Designing an antibody Fv against Nematocida MAD1

The target is the spindle assembly checkpoint component MAD1 from Nematocida, possibly a single domain of the protein.

Target sequence: MDRREIDELNKKMSSTIDLVGNIFGYEVKLIGNNRLAIRSLYAFDEDDVFIITVTKNGMQLDMNDYLKKFEKERKLYLDGAKSLGAFLSAVTLSLFEKNTFQ

The site centres on the end of the target chain, where a helix carrying Phe96 through Phe101 leads into the terminal Gln102. Beside it lie a loop bearing Tyr42, Ala43 and Phe44, and Lys69 from another helix. The surface thus mixes aromatic rings with polar and charged groups.

The binder is an antibody Fv. Its residues are labelled heavy or light and numbered sequentially along each chain, rather than by an antibody numbering scheme.

Starting design: VH: QVQLVQSGAEVKKPGSSVKVSCKASGGSFDDLNISWVRQAPGQGLEWMGGIIAVLDKTNYAQKFQGRVTITADESTSTAYMELSSLRSEDTAVYYCARGSYFEPKKGRFKRDAGAIWGQGTTVTVSS VL: QSALTQPASVSASPGQSITISCTGTSSEIENSNAVSWYQQHPGKAPKLLIFDVSNRPSGVSHRFSGSKSGNTASLTISGLQAEDEADYYCASLDDKNRKVFGTGTKVTVL

This is the structural model for those sequences.
Amino acid sequence: MDRREIDELNKKMSSTIDLVGNIFGYEVKLIGNNRLAIRSLYAFDEDDVFIITVTKNGMQLDMNDYLKKFEKERKLYLDGAKSLGAFLSAVTLSLFEKNTFQ
Amino acid sequence: QVQLVQSGAEVKKPGSSVKVSCKASGGSFDDLNISWVRQAPGQGLEWMGGIIAVLDKTNYAQKFQGRVTITADESTSTAYMELSSLRSEDTAVYYCARGSYFEPKKGRFKRDAGAIWGQGTTVTVSS
Amino acid sequence: QSALTQPASVSASPGQSITISCTGTSSEIENSNAVSWYQQHPGKAPKLLIFDVSNRPSGVSHRFSGSKSGNTASLTISGLQAEDEADYYCASLDDKNRKVFGTGTKVTVL
């Protein structure tokens, strides 16, 4: 694969990631080999990110200072329902409300 | 630019109700979110409640729960605040205010637009 | 639901700096990025000075700055001028997304 083909693939991949992010309301960046930084498009700060670590057992949210702020959503959707998708959706709705009511 | 224009001053008797209107111009109903804030003479600002018009979702301060009703009319881009069982301590200037708004084409909130406030509506409750 | 606590008044001479504190719960301040500050001159509607803890809207002087630490947010006015004499209010959201104003601070320029 020559340099032009590699550049075209990288551009298409980046564009696809941006489209998927916009559909679900999250900005996604790969950090290292097995970690993703994801940030809600409705977040108040550029550093308001979740970190997902991908292991052989699946995907897991790293407990960071930002994740700690979502105790209600964690208890319902991560601990209770055991669904990362439901948790991220609840965060999106919570941040939408906070932006709107402020 | 969005502008908020409120209805005129009112004089009310104790036990009655008042309904203040807040008409938005220069924006779409999709981004109409309105808070109601009052200020009694010589006192501070007091949030009463707010509405996300497109979701028909309201939120009220606990102090006013049961006495305040906030509504919106999409067709006229107008929000309303109705306060019932008026007492003399309800004498105040009532403001509507708009905060940040969602931009559908950009898929994000515009939080640096600044809060836009109506001119205020004086409500006087006296015998 | 309690108002955020602010000092009742602060005064200083022209050219000095002042800081107004705003204290609430962890859900209102420490864990919230929706902290705002308003300036109100007599007989006028409030004016937004600071949003998202530290951001200035276009047209607001760089003399106004905001920050927070723990359960306390702060507004700093540097280079105090006569027109800064006004009432100042902080605001945030509680854990049920209800807006809460501070008790207000009267700034007097000596």

All structures and effects here come from a prediction model, and real binding may differ. Each variant makes one mutation in the working design, the best so far, and is compared with it.

Assuming the binder acquires heavy Ile52Ala, in CDR-H2, the complex is predicted to be more stable. The isoleucine rests against target Thr100 and Phe101, whereas alanine only grazes them. Nearby heavy Leu55 now reaches target Phe96, although light Asn97 gives up its hydrogen bonds to target Glu97 and Lys98. Removing a branched side chain may let the loop settle more comfortably against the helix. This variant becomes the working design.

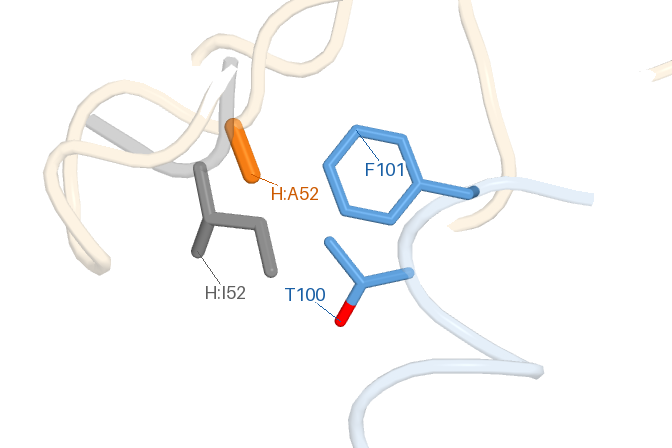
Heavy Ile52Ala beside target Thr100 and Phe101, with the old side chain gray, the new one orange and target residues blue. Only one of the repeated predictions is pictured each time, with dashes for its possible hydrogen bonds; the discussion ignores those that don't recur across predictions.

For heavy Phe109Arg, in CDR-H3, the computed binding verdict is unfavorable. The phenylalanine lies against target Tyr42, Phe96 and Asn99, while arginine finds no lasting partner. Heavy Phe102 also loses target Phe96. A flexible, charged side chain seems a poor substitute for a ring on this largely aromatic patch, and phenylalanine stays.

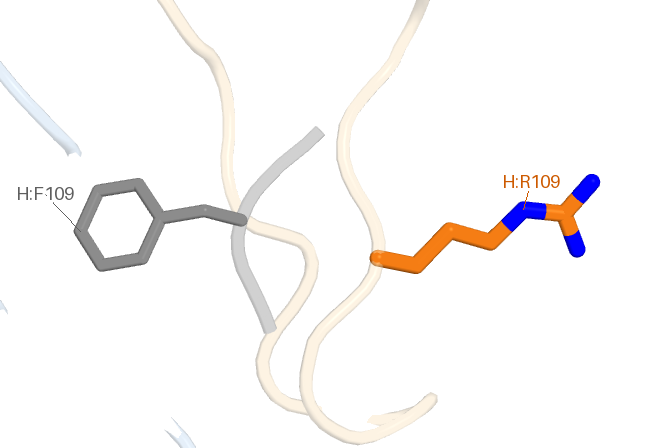
Heavy Phe109Arg, with the old binder superimposed on the new pose.

Where heavy Gly107Lys is made, also in CDR-H3, predicted affinity is essentially preserved. Glycine skims target Tyr42, and lysine merely brushes target Asn22 and Leu41. The position appears to lie at the rim, where a long side chain fits but gains little. The working design is unchanged.

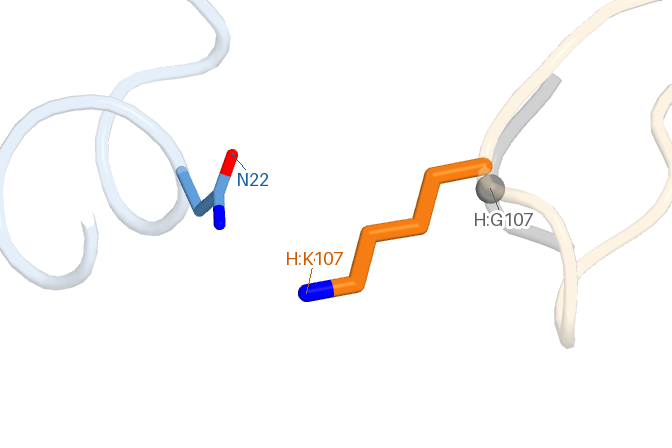
Heavy Gly107Lys near target Asn22.

The heavy Phe109Asn variant's modelled grip on the target is looser than before. Asparagine keeps none of the ring's contacts with target Tyr42, Phe96 and Asn99, and the binder shifts. Heavy Phe102 slides from target Phe96 to target Asn99, and heavy Ser100 loses its hydrogen bond to the target Asn99 backbone. A small amide probably cannot cover this patch, and the mutation is dropped.

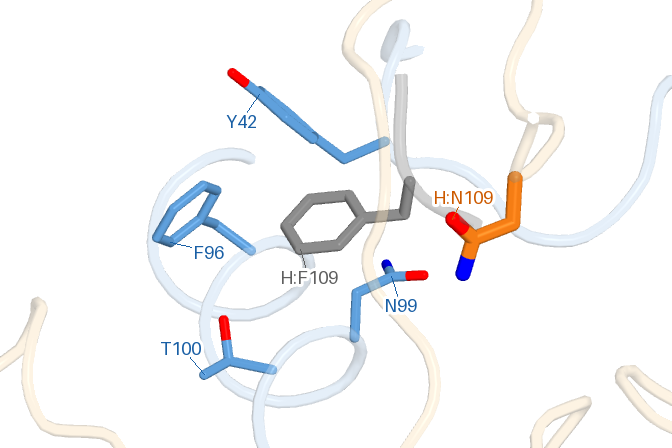
Heavy Phe109Asn with target Tyr42, Phe96, Asn99 and Thr100.

With heavy Phe109Ser in place, the target is expected to be engaged far worse than by the working design. Serine, smaller still, makes no sustained contact, and the pose moves again, with the same heavy Ser100 bond and heavy Phe102 contact lost. Heavy Pro104 meets target Tyr42 but evidently does not compensate. The ring at heavy 109 seems to position its neighbours as well as supply contact, so it is retained.

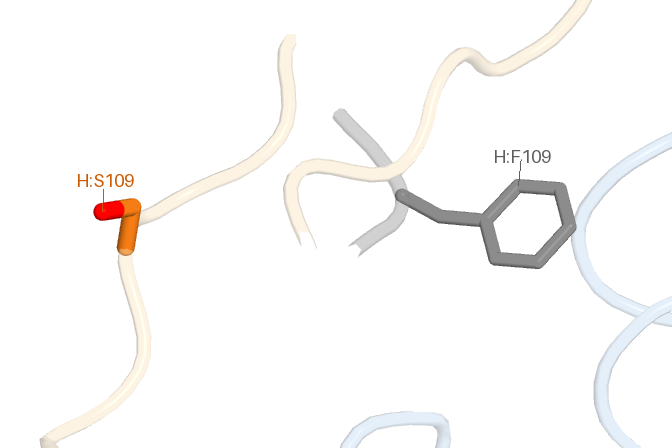
Heavy Phe109Ser, with the old binder overlaid on the new pose.

If the binder acquires heavy Leu55Ala, in CDR-H2, the predicted complex is less stable. Leucine leans on target Phe96 and Thr100, alanine falls short of both, and nothing is gained elsewhere. The simplest reading is that useful nonpolar contact with the helix has been removed. Leucine stays.

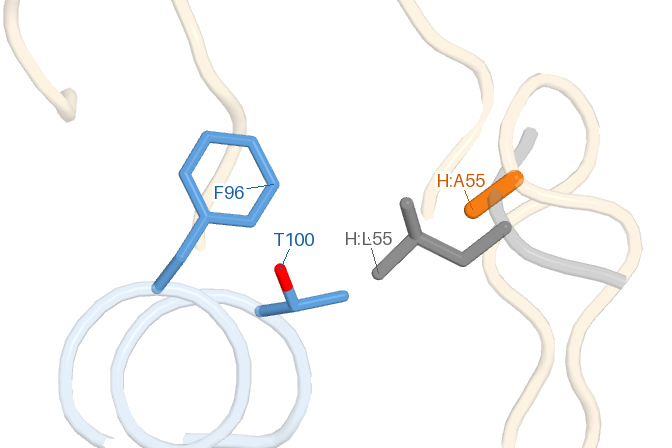
Heavy Leu55Ala facing target Phe96 and Thr100.

Looking at heavy Phe102Gly, in CDR-H3, the predicted verdict on binding is unfavorable. This ring shares target Tyr42 and Phe96 with heavy Phe109, and glycine leaves no side chain to meet them. Heavy Pro104 moves against target Tyr42, but the bond from heavy Ser100 to the target Asn99 backbone disappears. The aromatic patch appears to need both binder rings, and the variant is set aside.

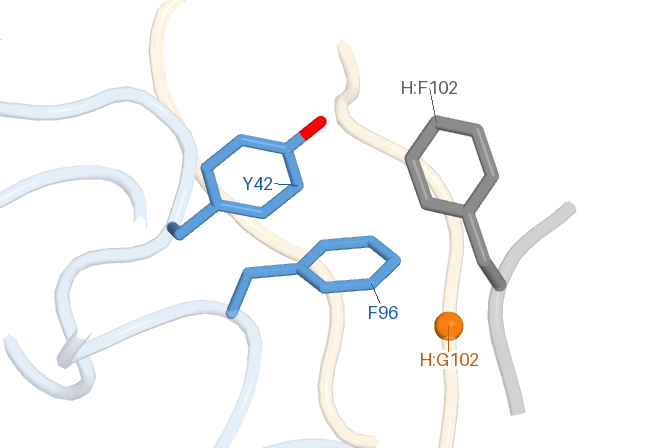
Heavy Phe102Gly with target Tyr42 and Phe96.

When heavy Ser100Ala is made, in CDR-H3, computed affinity stays about level. Serine hydrogen-bonds to the target Asn99 backbone and sits against target Gln102. Alanine instead forms a backbone-to-backbone hydrogen bond with target Gln102, which needs no hydroxyl and may offset the loss. With no clear gain, serine remains.

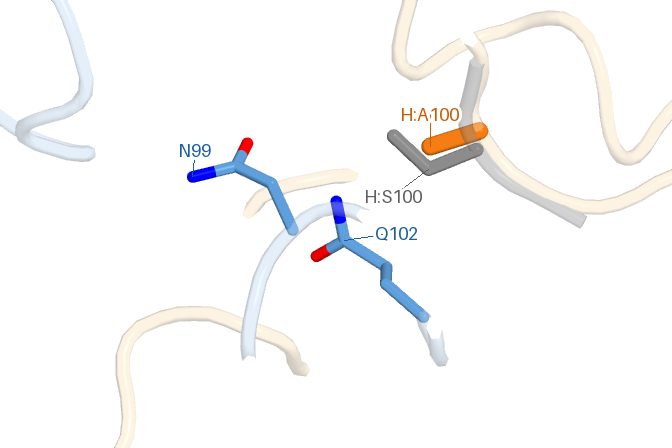
Heavy Ser100Ala beside target Asn99 and Gln102.

The heavy Phe102Ser variant is predicted to hold the target more loosely than before. Like glycine, serine fails to replace the ring's contacts with target Tyr42 and Phe96, and heavy Arg111 also lets go of target Phe44. Since serine fares poorly too, the missing ring is a likelier cause than glycine's backbone flexibility. The mutation is not kept.

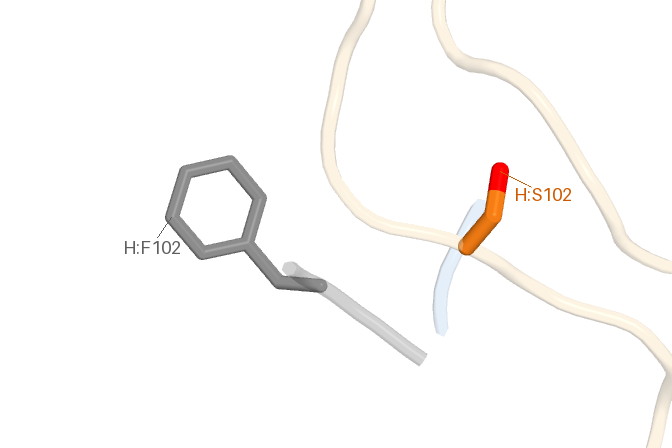
Heavy Phe102Ser, with the old binder superimposed on the new pose.

With heavy Thr58Ile in place, in CDR-H2, the target is engaged in the model about as well as by the working design. Both side chains make only glancing contact with target Phe101, although heavy Ala52 now settles against that ring. Extra hydrophobicity probably offers little at such a distance, and threonine is retained.

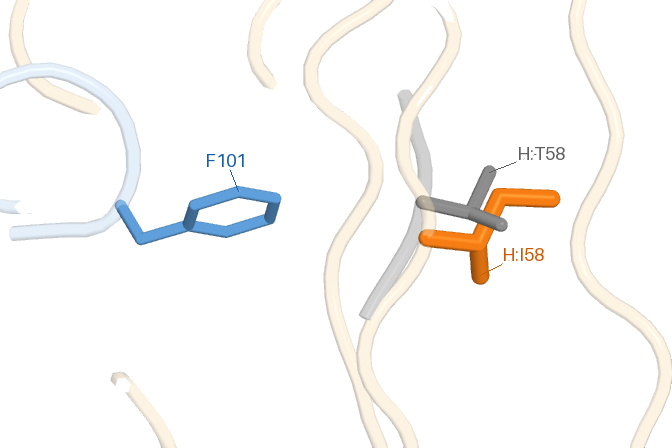
Heavy Thr58Ile near target Phe101.

Assuming the binder acquires light Asp52Glu, in CDR-L2, the complex is expected to be about as stable as before. Aspartate only skirts target Phe44 and Gln102, while the longer glutamate reaches target Gln102 with a hydrogen bond. Meanwhile heavy Arg111 loses its contact with that glutamine, and light Ala34 loses target Phe44. Gains and losses appear to cancel, so aspartate stays.

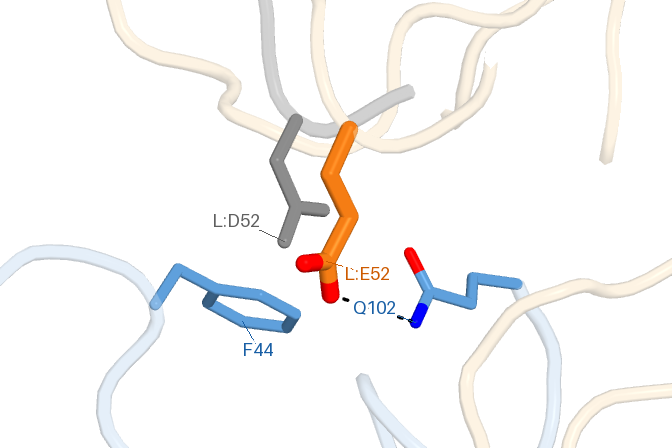
Light Asp52Glu with target Phe44 and Gln102.

For heavy Ser100Leu, the modelled binding verdict is unfavorable. Leucine still touches target Gln102, but has neither serine's hydrogen bond to the target Asn99 backbone nor the backbone bond seen with alanine. Heavy Arg111 also parts from target Gln102. Because alanine is tolerated, bulk in a close, polar spot is the more plausible problem than the missing hydroxyl. Serine is kept.

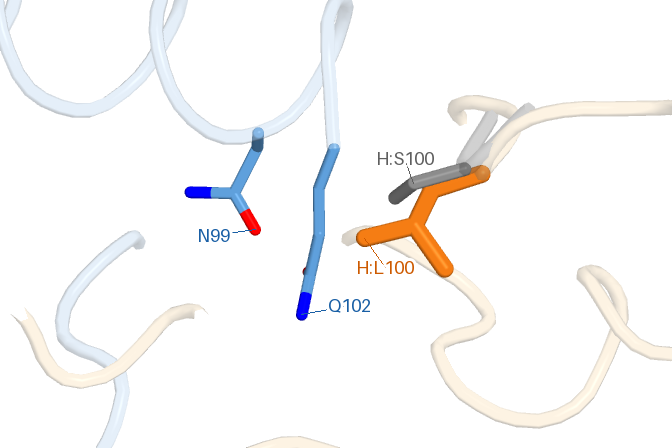
Heavy Ser100Leu beside target Asn99 and Gln102.

Where heavy Gly107Val is made, predicted affinity is largely preserved. Valine lightly brushes target Leu41 and Tyr42, adding little to glycine's faint contact with the latter. That both a branched nonpolar residue and a long charged one are tolerated suggests a peripheral position. The working design keeps glycine.

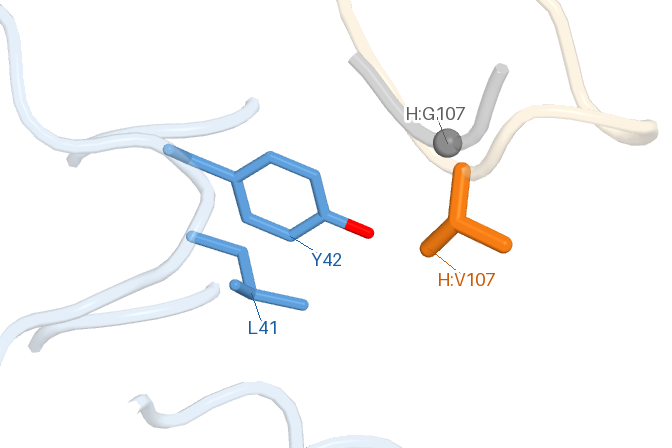
Heavy Gly107Val near target Leu41 and Tyr42.

The heavy Phe109His variant's computed grip is looser than the working design's. Histidine lies against target Asn99 and adds a hydrogen bond to it, but misses target Tyr42 and Phe96. A smaller, more polar ring apparently cannot replace phenylalanine's broad nonpolar face, even with a new bond. The variant is discarded.

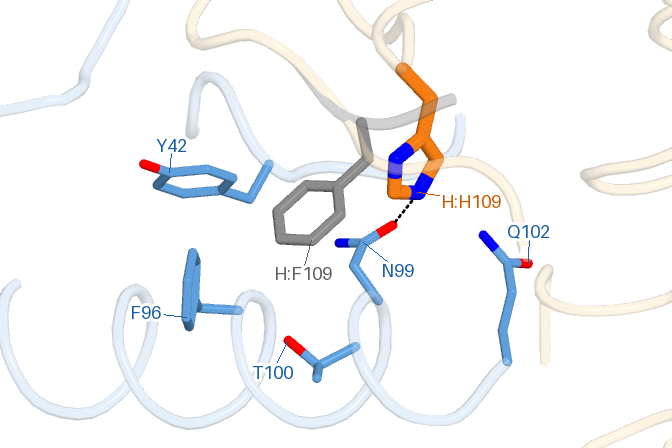
Heavy Phe109His with target Tyr42, Phe96, Asn99, Thr100 and Gln102.

With light Asn33Gly in place, in CDR-L1, the target is predicted to be engaged better than by the working design. Asparagine sits against target Phe44 and hydrogen-bonds to target Asp48, whereas glycine only grazes the phenylalanine. Heavy Arg111 also loses its bond to the target Phe44 backbone. The contacts do not explain the gain, though glycine might relieve crowding or loop strain. The mutation joins heavy Ile52Ala in the working design.

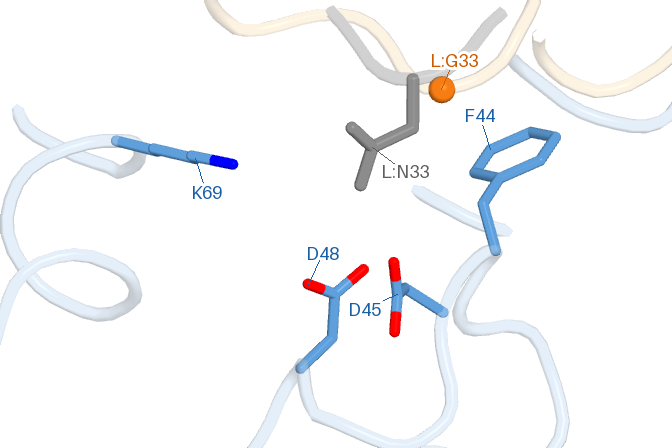
Light Asn33Gly with target Phe44, Asp45, Asp48 and Lys69.

Should the binder acquire heavy Gly99Asn, in CDR-H3, the complex is expected to be more stable. Glycine hardly reaches target Gln102. Asparagine hydrogen-bonds to the target Thr100 backbone and nestles against target Phe101 and Gln102. Heavy Ser100 and Arg111 give up their bonds to target Asn99, but heavy Ser100 gains one to target Gln102, and heavy Asn33 and Phe109 both meet target Thr100. The amide plausibly fills a gap and satisfies an exposed backbone group at the helix end. This mutation is carried forward too.

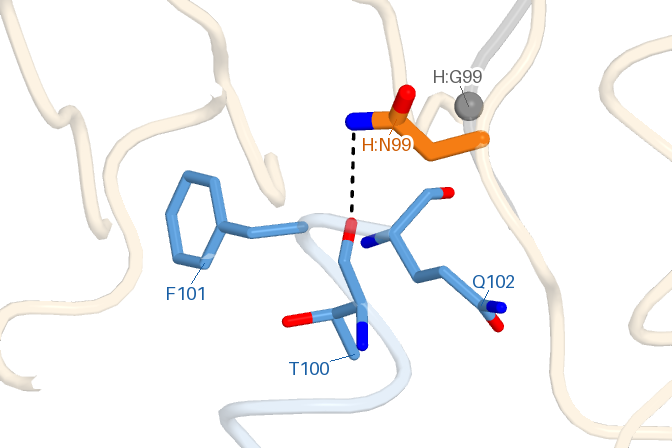
Heavy Gly99Asn beside target Thr100, Phe101 and Gln102.

Looking at heavy Phe109Asn in this updated working design, the predicted binding verdict is unfavorable. The ring here spans target Tyr42, Phe96, Asn99 and Thr100, and asparagine holds none of them. Heavy Asn99 and Ser100 also lose contacts with target Gln102. The added polar interactions seem unable to stand in for the aromatic anchor, so phenylalanine remains.

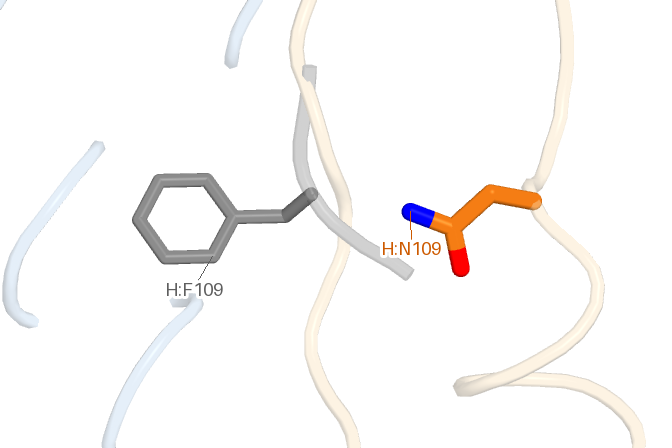
Heavy Phe109Asn in the updated working design, with the old binder overlaid on the new pose.

The best design overall combines heavy Ile52Ala, light Asn33Gly and heavy Gly99Asn. It is predicted to bind far better than the starting design, with moderate confidence in the modelled interface.

Final design: VH: QVQLVQSGAEVKKPGSSVKVSCKASGGSFDDLNISWVRQAPGQGLEWMGGIAAVLDKTNYAQKFQGRVTITADESTSTAYMELSSLRSEDTAVYYCARNSYFEPKKGRFKRDAGAIWGQGTTVTVSS VL: QSALTQPASVSASPGQSITISCTGTSSEIENSGAVSWYQQHPGKAPKLLIFDVSNRPSGVSHRFSGSKSGNTASLTISGLQAEDEADYYCASLDDKNRKVFGTGTKVTVL

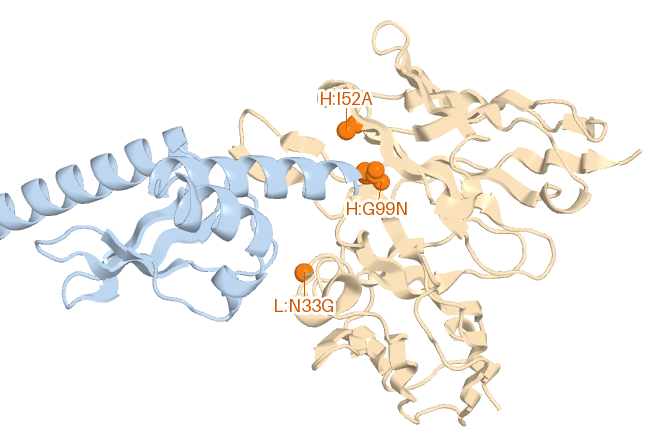
The whole final complex, with the target pale blue, the binder pale orange and the side chains that differ from the start as orange spheres.

The predictions favor a binder that covers the target's aromatic patch and fits closely around its chain end. Target Tyr42 and Phe96 call for large nonpolar rings, supplied by heavy Phe102 and Phe109, with heavy Leu55 adding hydrophobic contact along the helix. Around target Thr100, Phe101 and Gln102, the preference is for a small residue at heavy 52, a hydrogen-bonding asparagine at heavy 99, and a compact serine or alanine at heavy 100. Beside target Phe44, glycine is favored over asparagine at light 33.

The final model also has a salt bridge from heavy Lys57 to target Glu97, heavy Arg111 against target Phe44, and light Leu93 against target Lys98, Phe101 and Gln102, though no variant tests these positions. The mutations tried at heavy 58, heavy 107 and light 52 make little computed difference. The predictions argue against small or polar replacements for either phenylalanine, shortening heavy Leu55, adding bulk at heavy 100, and trading aromatic contact for a hydrogen bond.